Fitting a nanobody to an acidic site on a plant ACB domain protein

A surface crowded with carboxylates and small polar groups is well served by water, and a binder has to make up for the water it displaces. That is the problem posed by this site on an ACB domain-containing protein from flowering plants (Mesangiospermae). Every structure and outcome here is computed, with a prediction model's rating of the interface standing in for an assay.

The target, possibly one domain of the full protein: MASIDLPPPSNSKKSTDANENETPSLPWEEFEEFAEKAKTLPDTISNEDKLLLYGLYKQATVGPVTTGRPGIFNLKDRYKWDAWKAVEGKSKEEAMADYITKVKQLLEEASASTS

The starting nanobody: EVQLVESGGGLVQPGGSLRLSCAASGFQISDNIMSWVRQAPGKGLEWIGRIKEDGSVFYNPSLESLVTISRDNSKNTLYLQMNSLRAEDTATYYCARRRPPLGRPKKYLYYWGQGTTVTVSS

Computed backbone of the complex, before any changes:
């Protein structure tokens, strides 16, 4: 059985050739790509957006939060926990999609601010 | 000539373990992003994970507890260790060289092996 499905690309304008290897990313591969790209976001993005990305990342990779809310002397950990808790109703797939969408939005906003 | 040859597949009982190998030639695996992907009969492709040039690994979170990707650069060989196998892990397993997109960031160019078949039978 020959390797198929990833190459050749299915929605290219040209008809698929056996040797054309351009394909859409698989869902978790695309998530990994945008998690890496998120590292290039400027430090000036809001803390709210940083926490949203954190929560969605945890929901996608781990699932719903299962621990109790951290104590009051751990304020940074409490903010992170709250962000993760806030998205606990999303499936891993929804969290993955929302993460990707949010990173794309922030990258576009960062690019627009340099023009 | 670029070649990727997977091996180590076969019949295994549920709960068993198996290590797949991917021998590469024509390029250095340490200079490339290398991936494992599988396809169960009648299903689409499922990405297992990748190892980057620097050795860092990212796994499909649904599979992370079951698999380990590693490599031996001196043998130019990529490995996939699988544990606690279940019938749903029956699939053809492929290693692939992932190439950076040329002007099209949403798509990857891949070179694929022929695959090695793992059958988990109760």
């Amino acid at each position: 059985m020959a390797s198929i499905d990833l190459p050749p690309p299915s929605n290219s304008k040209k008809s698929t050739d056996a040797n054309e290897n351009e394909t859409p990313s698989l869902p978790w591969e695309e998530f990994e790509e945008f998690a890496e790209k998120a590292k290039t976001l400027p430090d000036t993005i809001s803390n709210e957006d940083k926490l949203l990305l954190y929560g969605l990342y945890k929901q996608a990779t781990v699932g719903p939060v299962t621990t109790g809310r951290p104590g009051i002397f751990n304020l940074k950990d409490r903010y992170k926990w709250d962000a993760w808790k806030a998205v606990e109703g999303k499936s891993k797939e929804e969290a993955m999609a929302d993460y990707i969408t949010k990173v794309k939005q922030l990258l576009e906003e960062a690019s627009a601010s340099t023009s | 000539e670029v070649q990727l040859v997977e091996s180590g597949g076969g019949l295994v009982q549920p709960g068993g373990s198996l290590r797949l190998s991917c021998a590469a030639s024509g390029f250095q695996i340490s200079d490339n992003i290398m991936s494992w992907v599988r396809q169960a009969p009648g299903k689409g492709l499922e990405w297992i994970g990748r190892i980057k040039e620097d050795g860092s690994v990212f796994y499909n979170p649904s599979l992370e507890s079951l698999v380990t990707i590693s490599r031996d650069n001196s043998k130019n060989t990529l490995y996939l260790q699988m544990n606690s196998l279940r019938a749903e892990d029956t699939a053809t397993y492929y290693c692939a060289r992932r190439r950076p997109p040329l002007g099209r960031p949403k798509k990857y160019l891949y070179y694929w092996g022929q695959g090695t078949t793992v059958t988990v039978s109760s």

Residues are numbered sequentially along each chain, not by an antibody scheme. Each variant is made from the current lead, the best design so far, and compared with it. The starting design has no reliably modelled position on the target, so its contacts are unknown.

What does L109Y, a larger, aromatic side chain in the binder's CDR3 loop, do? Predicted binding is reduced. Neither design is placed firmly enough for contacts to explain why.

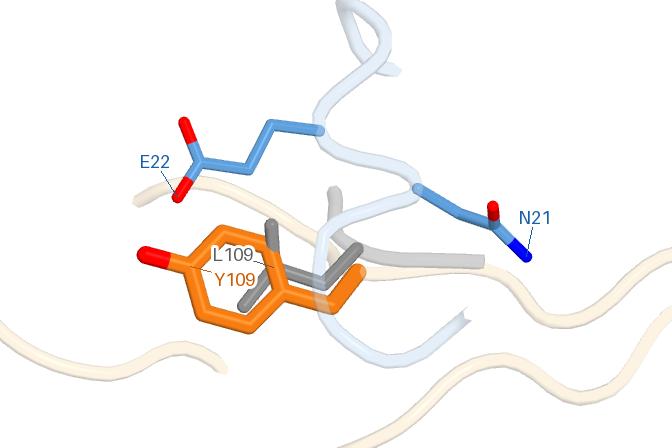
L109Y near target Asn21 and Glu22, with the old binder laid onto the new pose and, as in every close-up, the old side chain gray, the new one orange and target residues blue. These views use one predicted model apiece and draw its polar contacts as dashes; the text counts only contacts that most of the models share.

How does F58M, which trades a CDR2 ring for a flexible thioether, fare? It scores below the starting design. The binding geometry remains uncertain, and Phe58 stays.

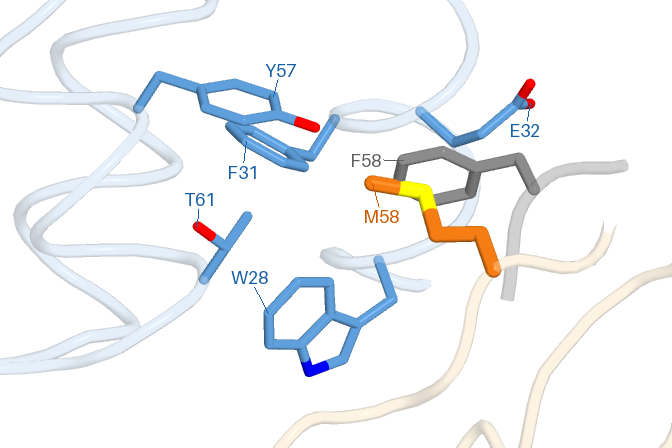
F58M among target Trp28, Phe31, Glu32, Tyr57 and Thr61.

What about K52T/P105Q/K107R, spanning CDR2 and CDR3? Computed binding goes down. The binder gives up a positive charge and a rigid proline, but without a dependable structure the loss cannot be traced to any one swap.

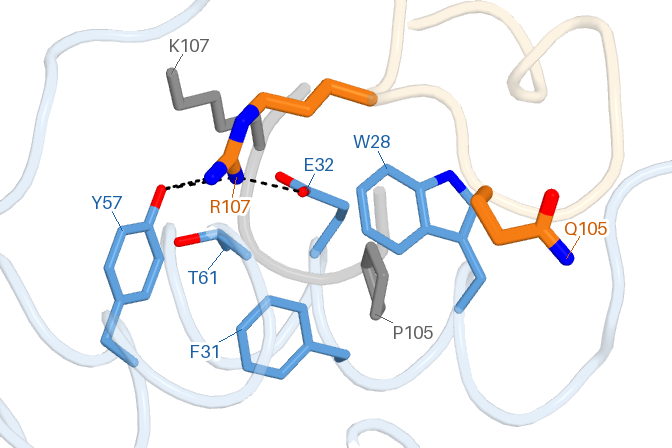
K107R and P105Q, with the old binder laid onto the new pose and target Trp28, Phe31 and Glu32 drawn.

What follows from Y108S, which shrinks a CDR3 side chain? Predicted binding is improved, and this variant becomes the current lead. The complex now has a credible geometry. Binder Ser108 makes a backbone-to-backbone hydrogen bond with Thr23 in a target strand, and also hydrogen bonds to target Ser25 and Glu29. A small hydroxyl side chain may help this version of the loop settle, though there are no earlier contacts to compare.

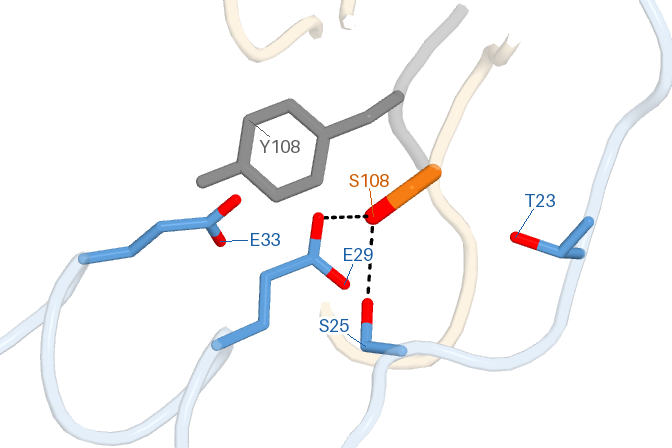
Y108S beside target Thr23, Ser25, Glu29 and Glu33.

How does K52Y/R104Y/K106Y, turning basic residues of CDR2 and CDR3 into tyrosines, compare? It scores far below the current lead and cannot be placed reliably. In the lead, Lys52 forms a salt bridge with target Glu36, Arg104 forms one with target Glu22, and the Lys106 backbone bonds to that of target Ser25. Tyrosine cannot pair charges with glutamate, a likely cause, though the swaps are not tested separately.

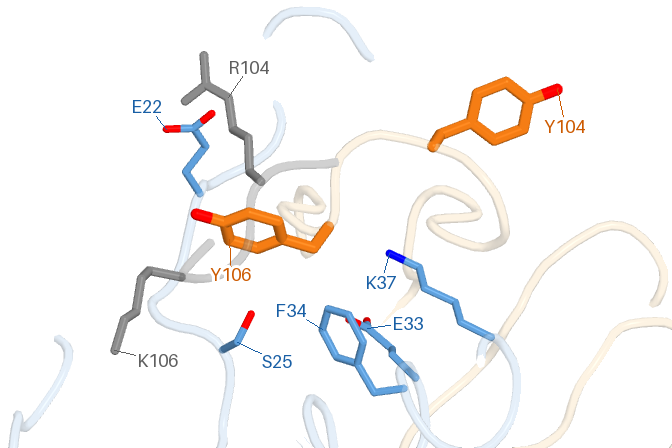
K106Y and R104Y laid onto the earlier design's pose, with target Glu22, Ser25 and Glu33.

What is the effect of R98H/K107D in CDR3? Computed binding goes down sharply, and the pose becomes uncertain. Before the swaps, Arg98 forms salt bridges with Glu29, Glu32 and Glu33 on a target helix, while Lys107 rests against target Thr23 and makes a backbone hydrogen bond to target Ser25. A mostly neutral histidine and a negative aspartate plausibly both suit this acidic surface less well.

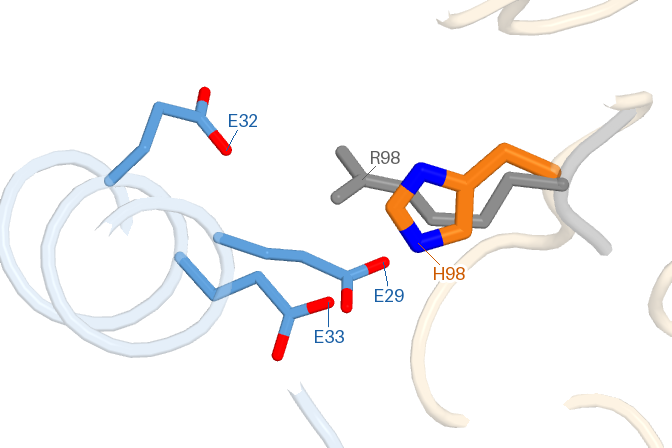
R98H laid onto the earlier design's pose, facing target Glu29, Glu32 and Glu33.

Where does K106G/K107Y/S108Y, a run of neighboring CDR3 swaps, rank? It scores above the current lead and replaces it. Gly106 keeps the backbone pairing with target Ser25 and adds further hydrogen bonding there. Tyr107 lies along target Glu22, Thr23 and Pro24, a longer stretch than the lysine covers. Tyr108 retains the backbone bond to target Thr23, and exchanges serine's other hydrogen bonds for packing against target Ser25 and Glu29 and a hydrogen bond to Glu33.

Elsewhere, binder Trp112 gains hydrogen bonds to target Asn19 and Asn21, while Arg97 and Tyr111 let go of target Asp17, and Arg99 of target Glu20. Tyrosine is now back at 108, so its value seems to depend on its neighbors. A flexible glycine may help the rings fit, but the credit belongs to the whole set.

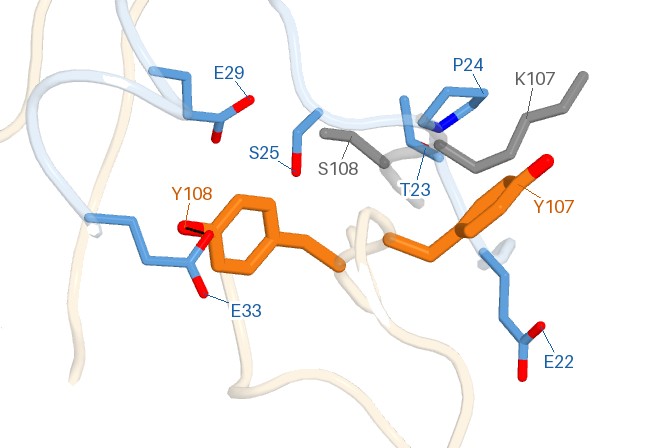
S108Y and K107Y with target Glu22, Thr23, Pro24, Ser25, Glu29 and Glu33.

What does Q28T/P101S, placing small hydroxyl residues in CDR1 and CDR3, bring? It is a better predicted binder, and both swaps are carried forward. Binder position 28 has no consistent contact before or after. Ser101 hydrogen bonds to target Glu22, which the proline does not steadily touch. That bond is a reasonable explanation, although no variant isolates it.

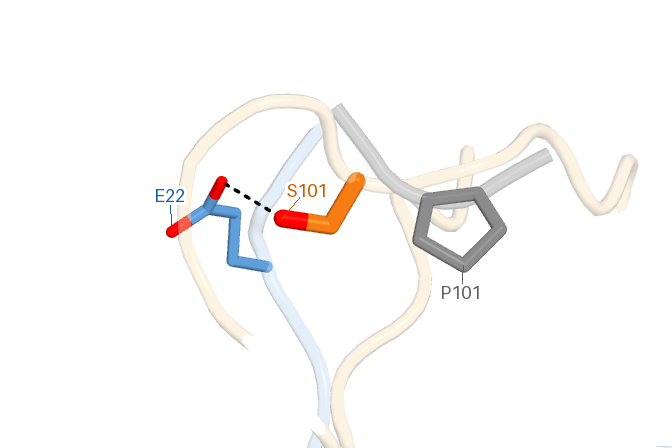
P101S beside target Glu22.

How does the CDR3 pair Y107F/L109Y do? Predicted binding is greatly reduced. Position 107 still lies against target Glu22, Thr23 and Pro24, and position 109 against target Glu20, Asn21 and Glu22, so local contacts do not explain the drop. Farther away, binder Arg50 trades target Glu32 for Glu33, Phe58 moves from target Phe31 to Glu36, and Val37 meets target Leu26, suggesting a shift in how the binder sits.

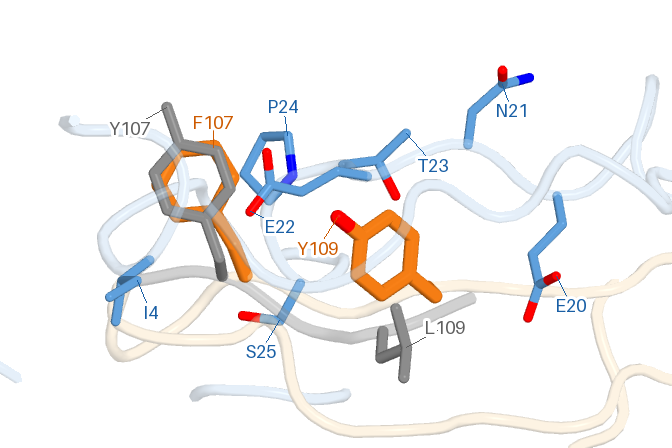
L109Y and Y107F along target Glu20 through Ser25.

What does R98H do by itself? The variant scores far below the current lead, with no trustworthy placement. In the lead, Arg98 lies against target Glu29 and forms salt bridges with it and Glu32. Here the loss belongs to a single swap, probably because histidine lacks arginine's reach and dependable positive charge.

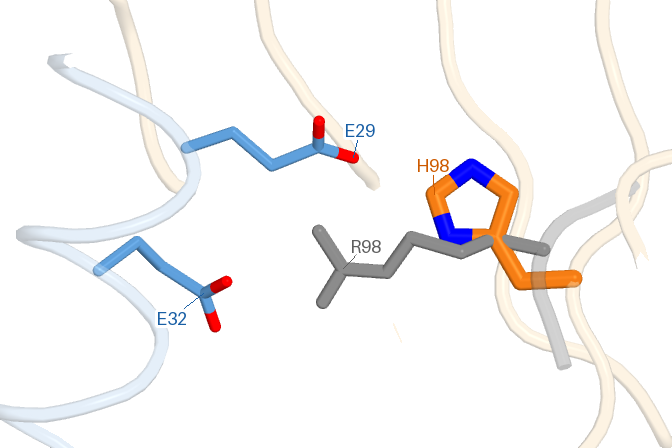
R98H laid onto the earlier design's pose, with target Glu29 and Glu32.

And L109Y alone, in the present CDR3? Computed binding goes down steeply, and the complex is no longer well defined. Leu109 fits against target Glu20, Asn21 and Glu22, where a long, rigid ring may be hard to accommodate. The direction matches that of the same swap in the starting design.

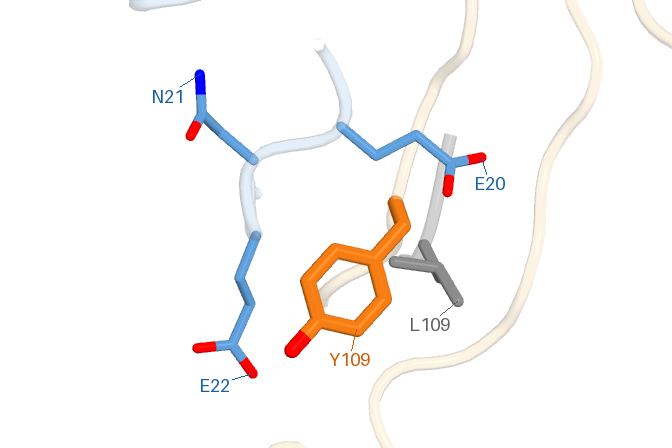
L109Y next to target Glu20, Asn21 and Glu22.

What comes of I33W, a bulky ring in CDR1? It gives a poorer predicted binder. Binder Ile33 has no lasting contact with the target, and the tryptophan only grazes target Glu32. The added bulk gains almost no interface, though the contacts do not show why it costs something.

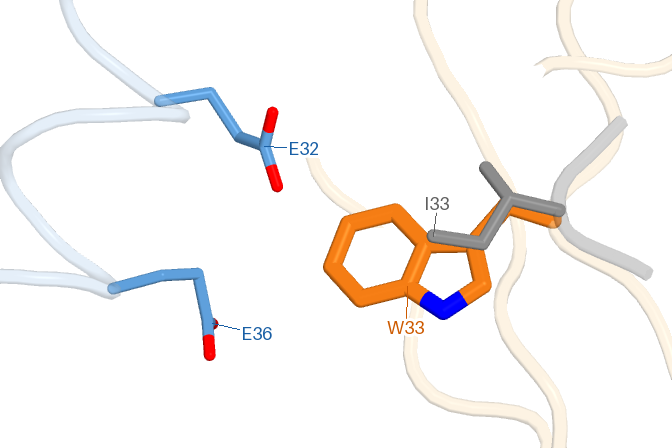
I33W near target Glu32 and Glu36.

How does L109V, a shorter aliphatic side chain in CDR3, compare? Predicted binding is reduced. Valine still reaches target Glu20 but loses leucine's packing against Asn21 and Glu22. Even polar residues offer carbon surface to pack against, and valine appears too short to cover it here.

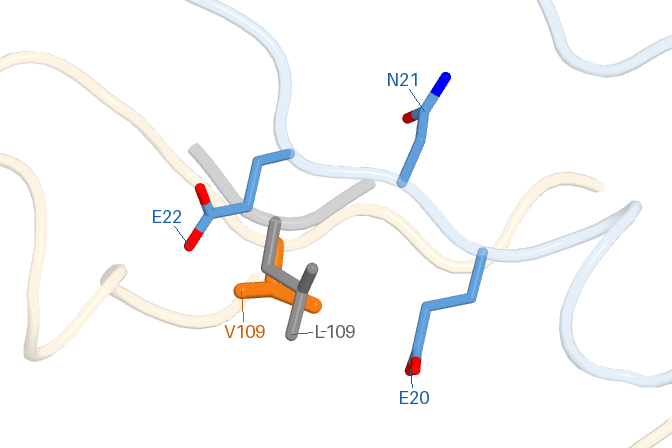
L109V with target Glu20, Asn21 and Glu22.

What happens with F58Y/L109Q/Y111S, which makes CDR2 and CDR3 more polar? It is a much poorer predicted binder, and its contacts cannot be assigned. In the lead, Phe58 sits against target Phe31 and Glu32, Leu109 against target Glu20 through Glu22, and Tyr111 against target Asn19 and Glu20. Disturbed packing is a plausible cause, with each swap's share unknown.

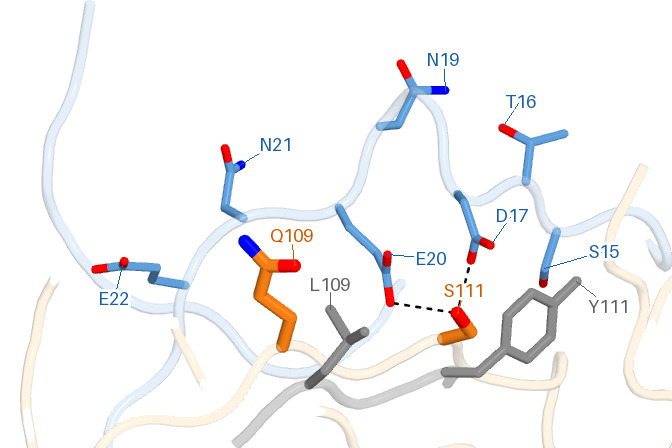
Y111S and L109Q near target Asn19, Glu20, Asn21 and Glu22.

What does R50N, a short neutral amide in CDR2, do? Computed binding goes far down, leaving no convincing arrangement of the complex. Arg50 lies against target Glu32 and forms salt bridges with it and Glu36, a helical turn away. Asparagine presumably has neither the length nor the charge to take over.

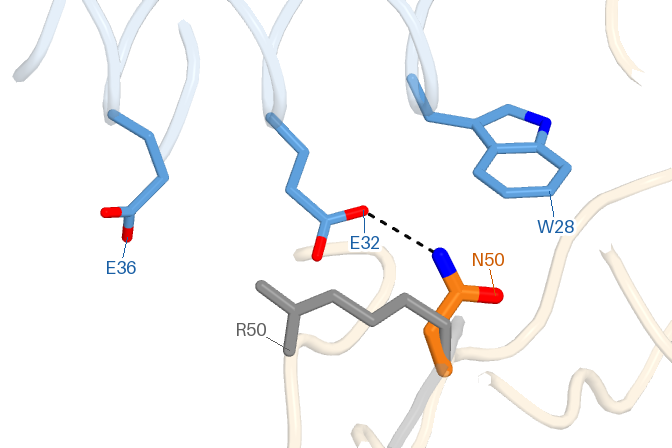
R50N with target Trp28, Glu32 and Glu36.

How does R104Y/Y107P/L109I in CDR3 fare? It scores far below the current lead, and its position is unresolved. The original residues all touch the target strand: Arg104 pairs with target Glu22, while Tyr107 and Leu109 together cover target Glu20 through Pro24. Lost charge, proline's backbone constraint and isoleucine's different branching could each contribute.

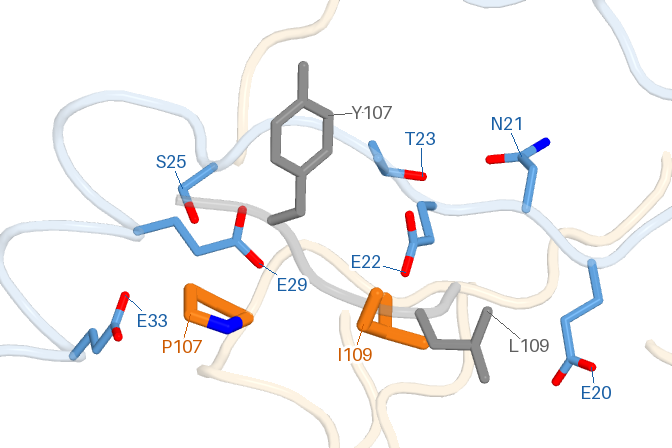
Y107P and L109I laid onto the earlier design's pose, along target Glu20 through Thr23.

What about Y108I/Y110T, replacing CDR3 rings with branched side chains? Predicted binding is essentially unchanged, and the current lead stays. The backbone bonds from position 108 to target Thr23 and from 110 to target Asn21 survive, and Ile108 still touches target Glu29. The tyrosines' hydrogen bonds to target Glu33 and Glu29 disappear, along with their other packing.

Binder Gly106 and Leu109 also lose some contact, while Arg98 gains a salt bridge with target Glu33. Backbone pairing may matter more here than the rings do, and isoleucine and threonine both suit an extended strand. The new salt bridge may also offset the losses.

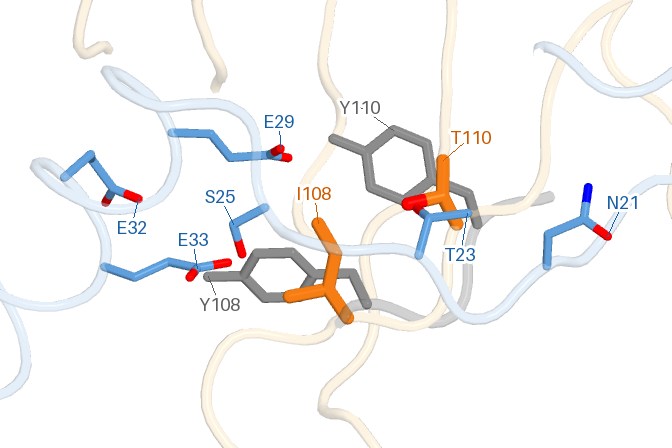
Y108I and Y110T with target Asn21, Thr23, Glu29 and Glu33.

Where does S35T/Y110M/Y111N, across CDR1 and CDR3, land? Predicted binding is greatly reduced, and no dependable pose emerges. In the lead, Ser35 only brushes target Glu29, Tyr110 engages target Asn21, Thr23 and Glu29, and Tyr111 rests on target Asn19 and Glu20. Since Tyr110 can be replaced in another combination, losing Tyr111 is a possible cause, but methionine is not threonine and the swap at 35 may matter too.

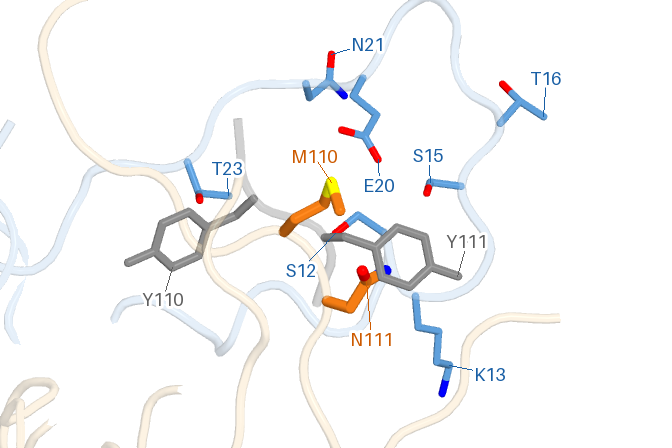
Y111N and Y110M with target Ser15, Thr16, Glu20, Asn21 and Thr23.

What is the result of F58Y/G103Y/Y107L, in CDR2 and CDR3? Computed binding goes down by a wide margin, and the new contacts cannot be read. The swaps add a hydroxyl to the ring beside target Phe31 and remove the ring lying along target Glu22 through Pro24. Binder Gly103 makes no regular contact, but may allow a loop shape that tyrosine resists. These possibilities cannot be separated.

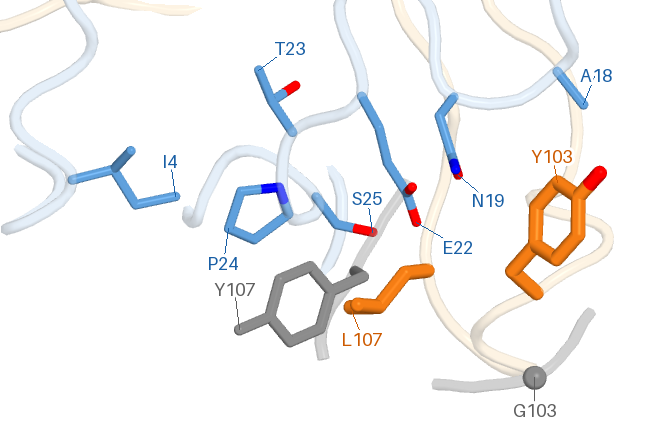
Y107L and G103Y with target Asn19, Glu22, Thr23 and Pro24.

The best design overall is the lead reached with Q28T/P101S, which differs from the start by Q28T/P101S/K106G/K107Y. It is a far better predicted binder than the start, and its interface is modelled with moderate confidence.

Its sequence: EVQLVESGGGLVQPGGSLRLSCAASGFTISDNIMSWVRQAPGKGLEWIGRIKEDGSVFYNPSLESLVTISRDNSKNTLYLQMNSLRAEDTATYYCARRRPSLGRPGYYLYYWGQGTTVTVSS

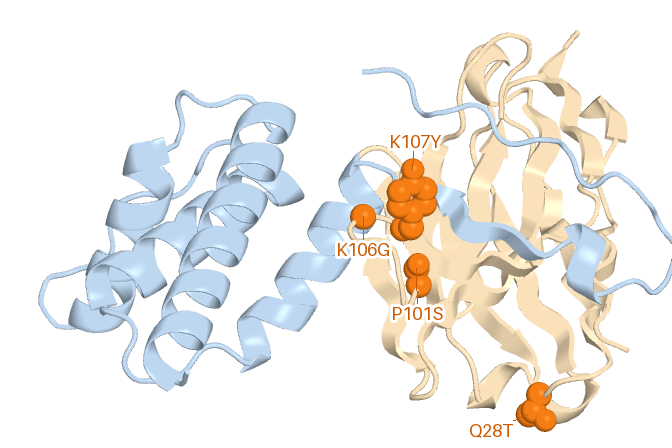
The whole final complex, with the target pale blue, the binder pale orange and the side chains that differ from the start as orange spheres.

Against this target, the predictions favor long, positive side chains facing the glutamates. Binder Arg50 and Arg98 have the clearest support, since replacing either alone sharply lowers computed binding; between them they meet target Glu29, Glu32 and Glu36. Binder Lys52, Arg97 and Arg104 extend the pattern to target Glu36, Glu20 and Glu22, respectively, on less direct evidence. Placement seems to count for more than total charge, because the best design does without the lysines at 106 and 107.

The predictions also favor a CDR3 that runs alongside the target strand. The backbones of Gly106, Tyr108, Tyr110 and the adjoining framework Trp112 pair with target Ser25, Thr23, Asn21 and Asn19. The preferred loop has a hydrogen bond donor at 101, tyrosines for packing at 107 and 111, and leucine at 109, while 108 and 110 together tolerate smaller, branched residues. Binder Leu45, Trp47, Phe58 and Pro61 cover the target's hydrophobic Leu26, Trp28 and Phe31, though of these only Phe58 is varied.

For predicted binding, the changes to avoid are neutralizing the binder's Arg50 or Arg98, enlarging Leu109 to tyrosine or trimming it to valine, putting tryptophan at 33 or methionine at 58, and combinations that strip the rings from 107 or 111.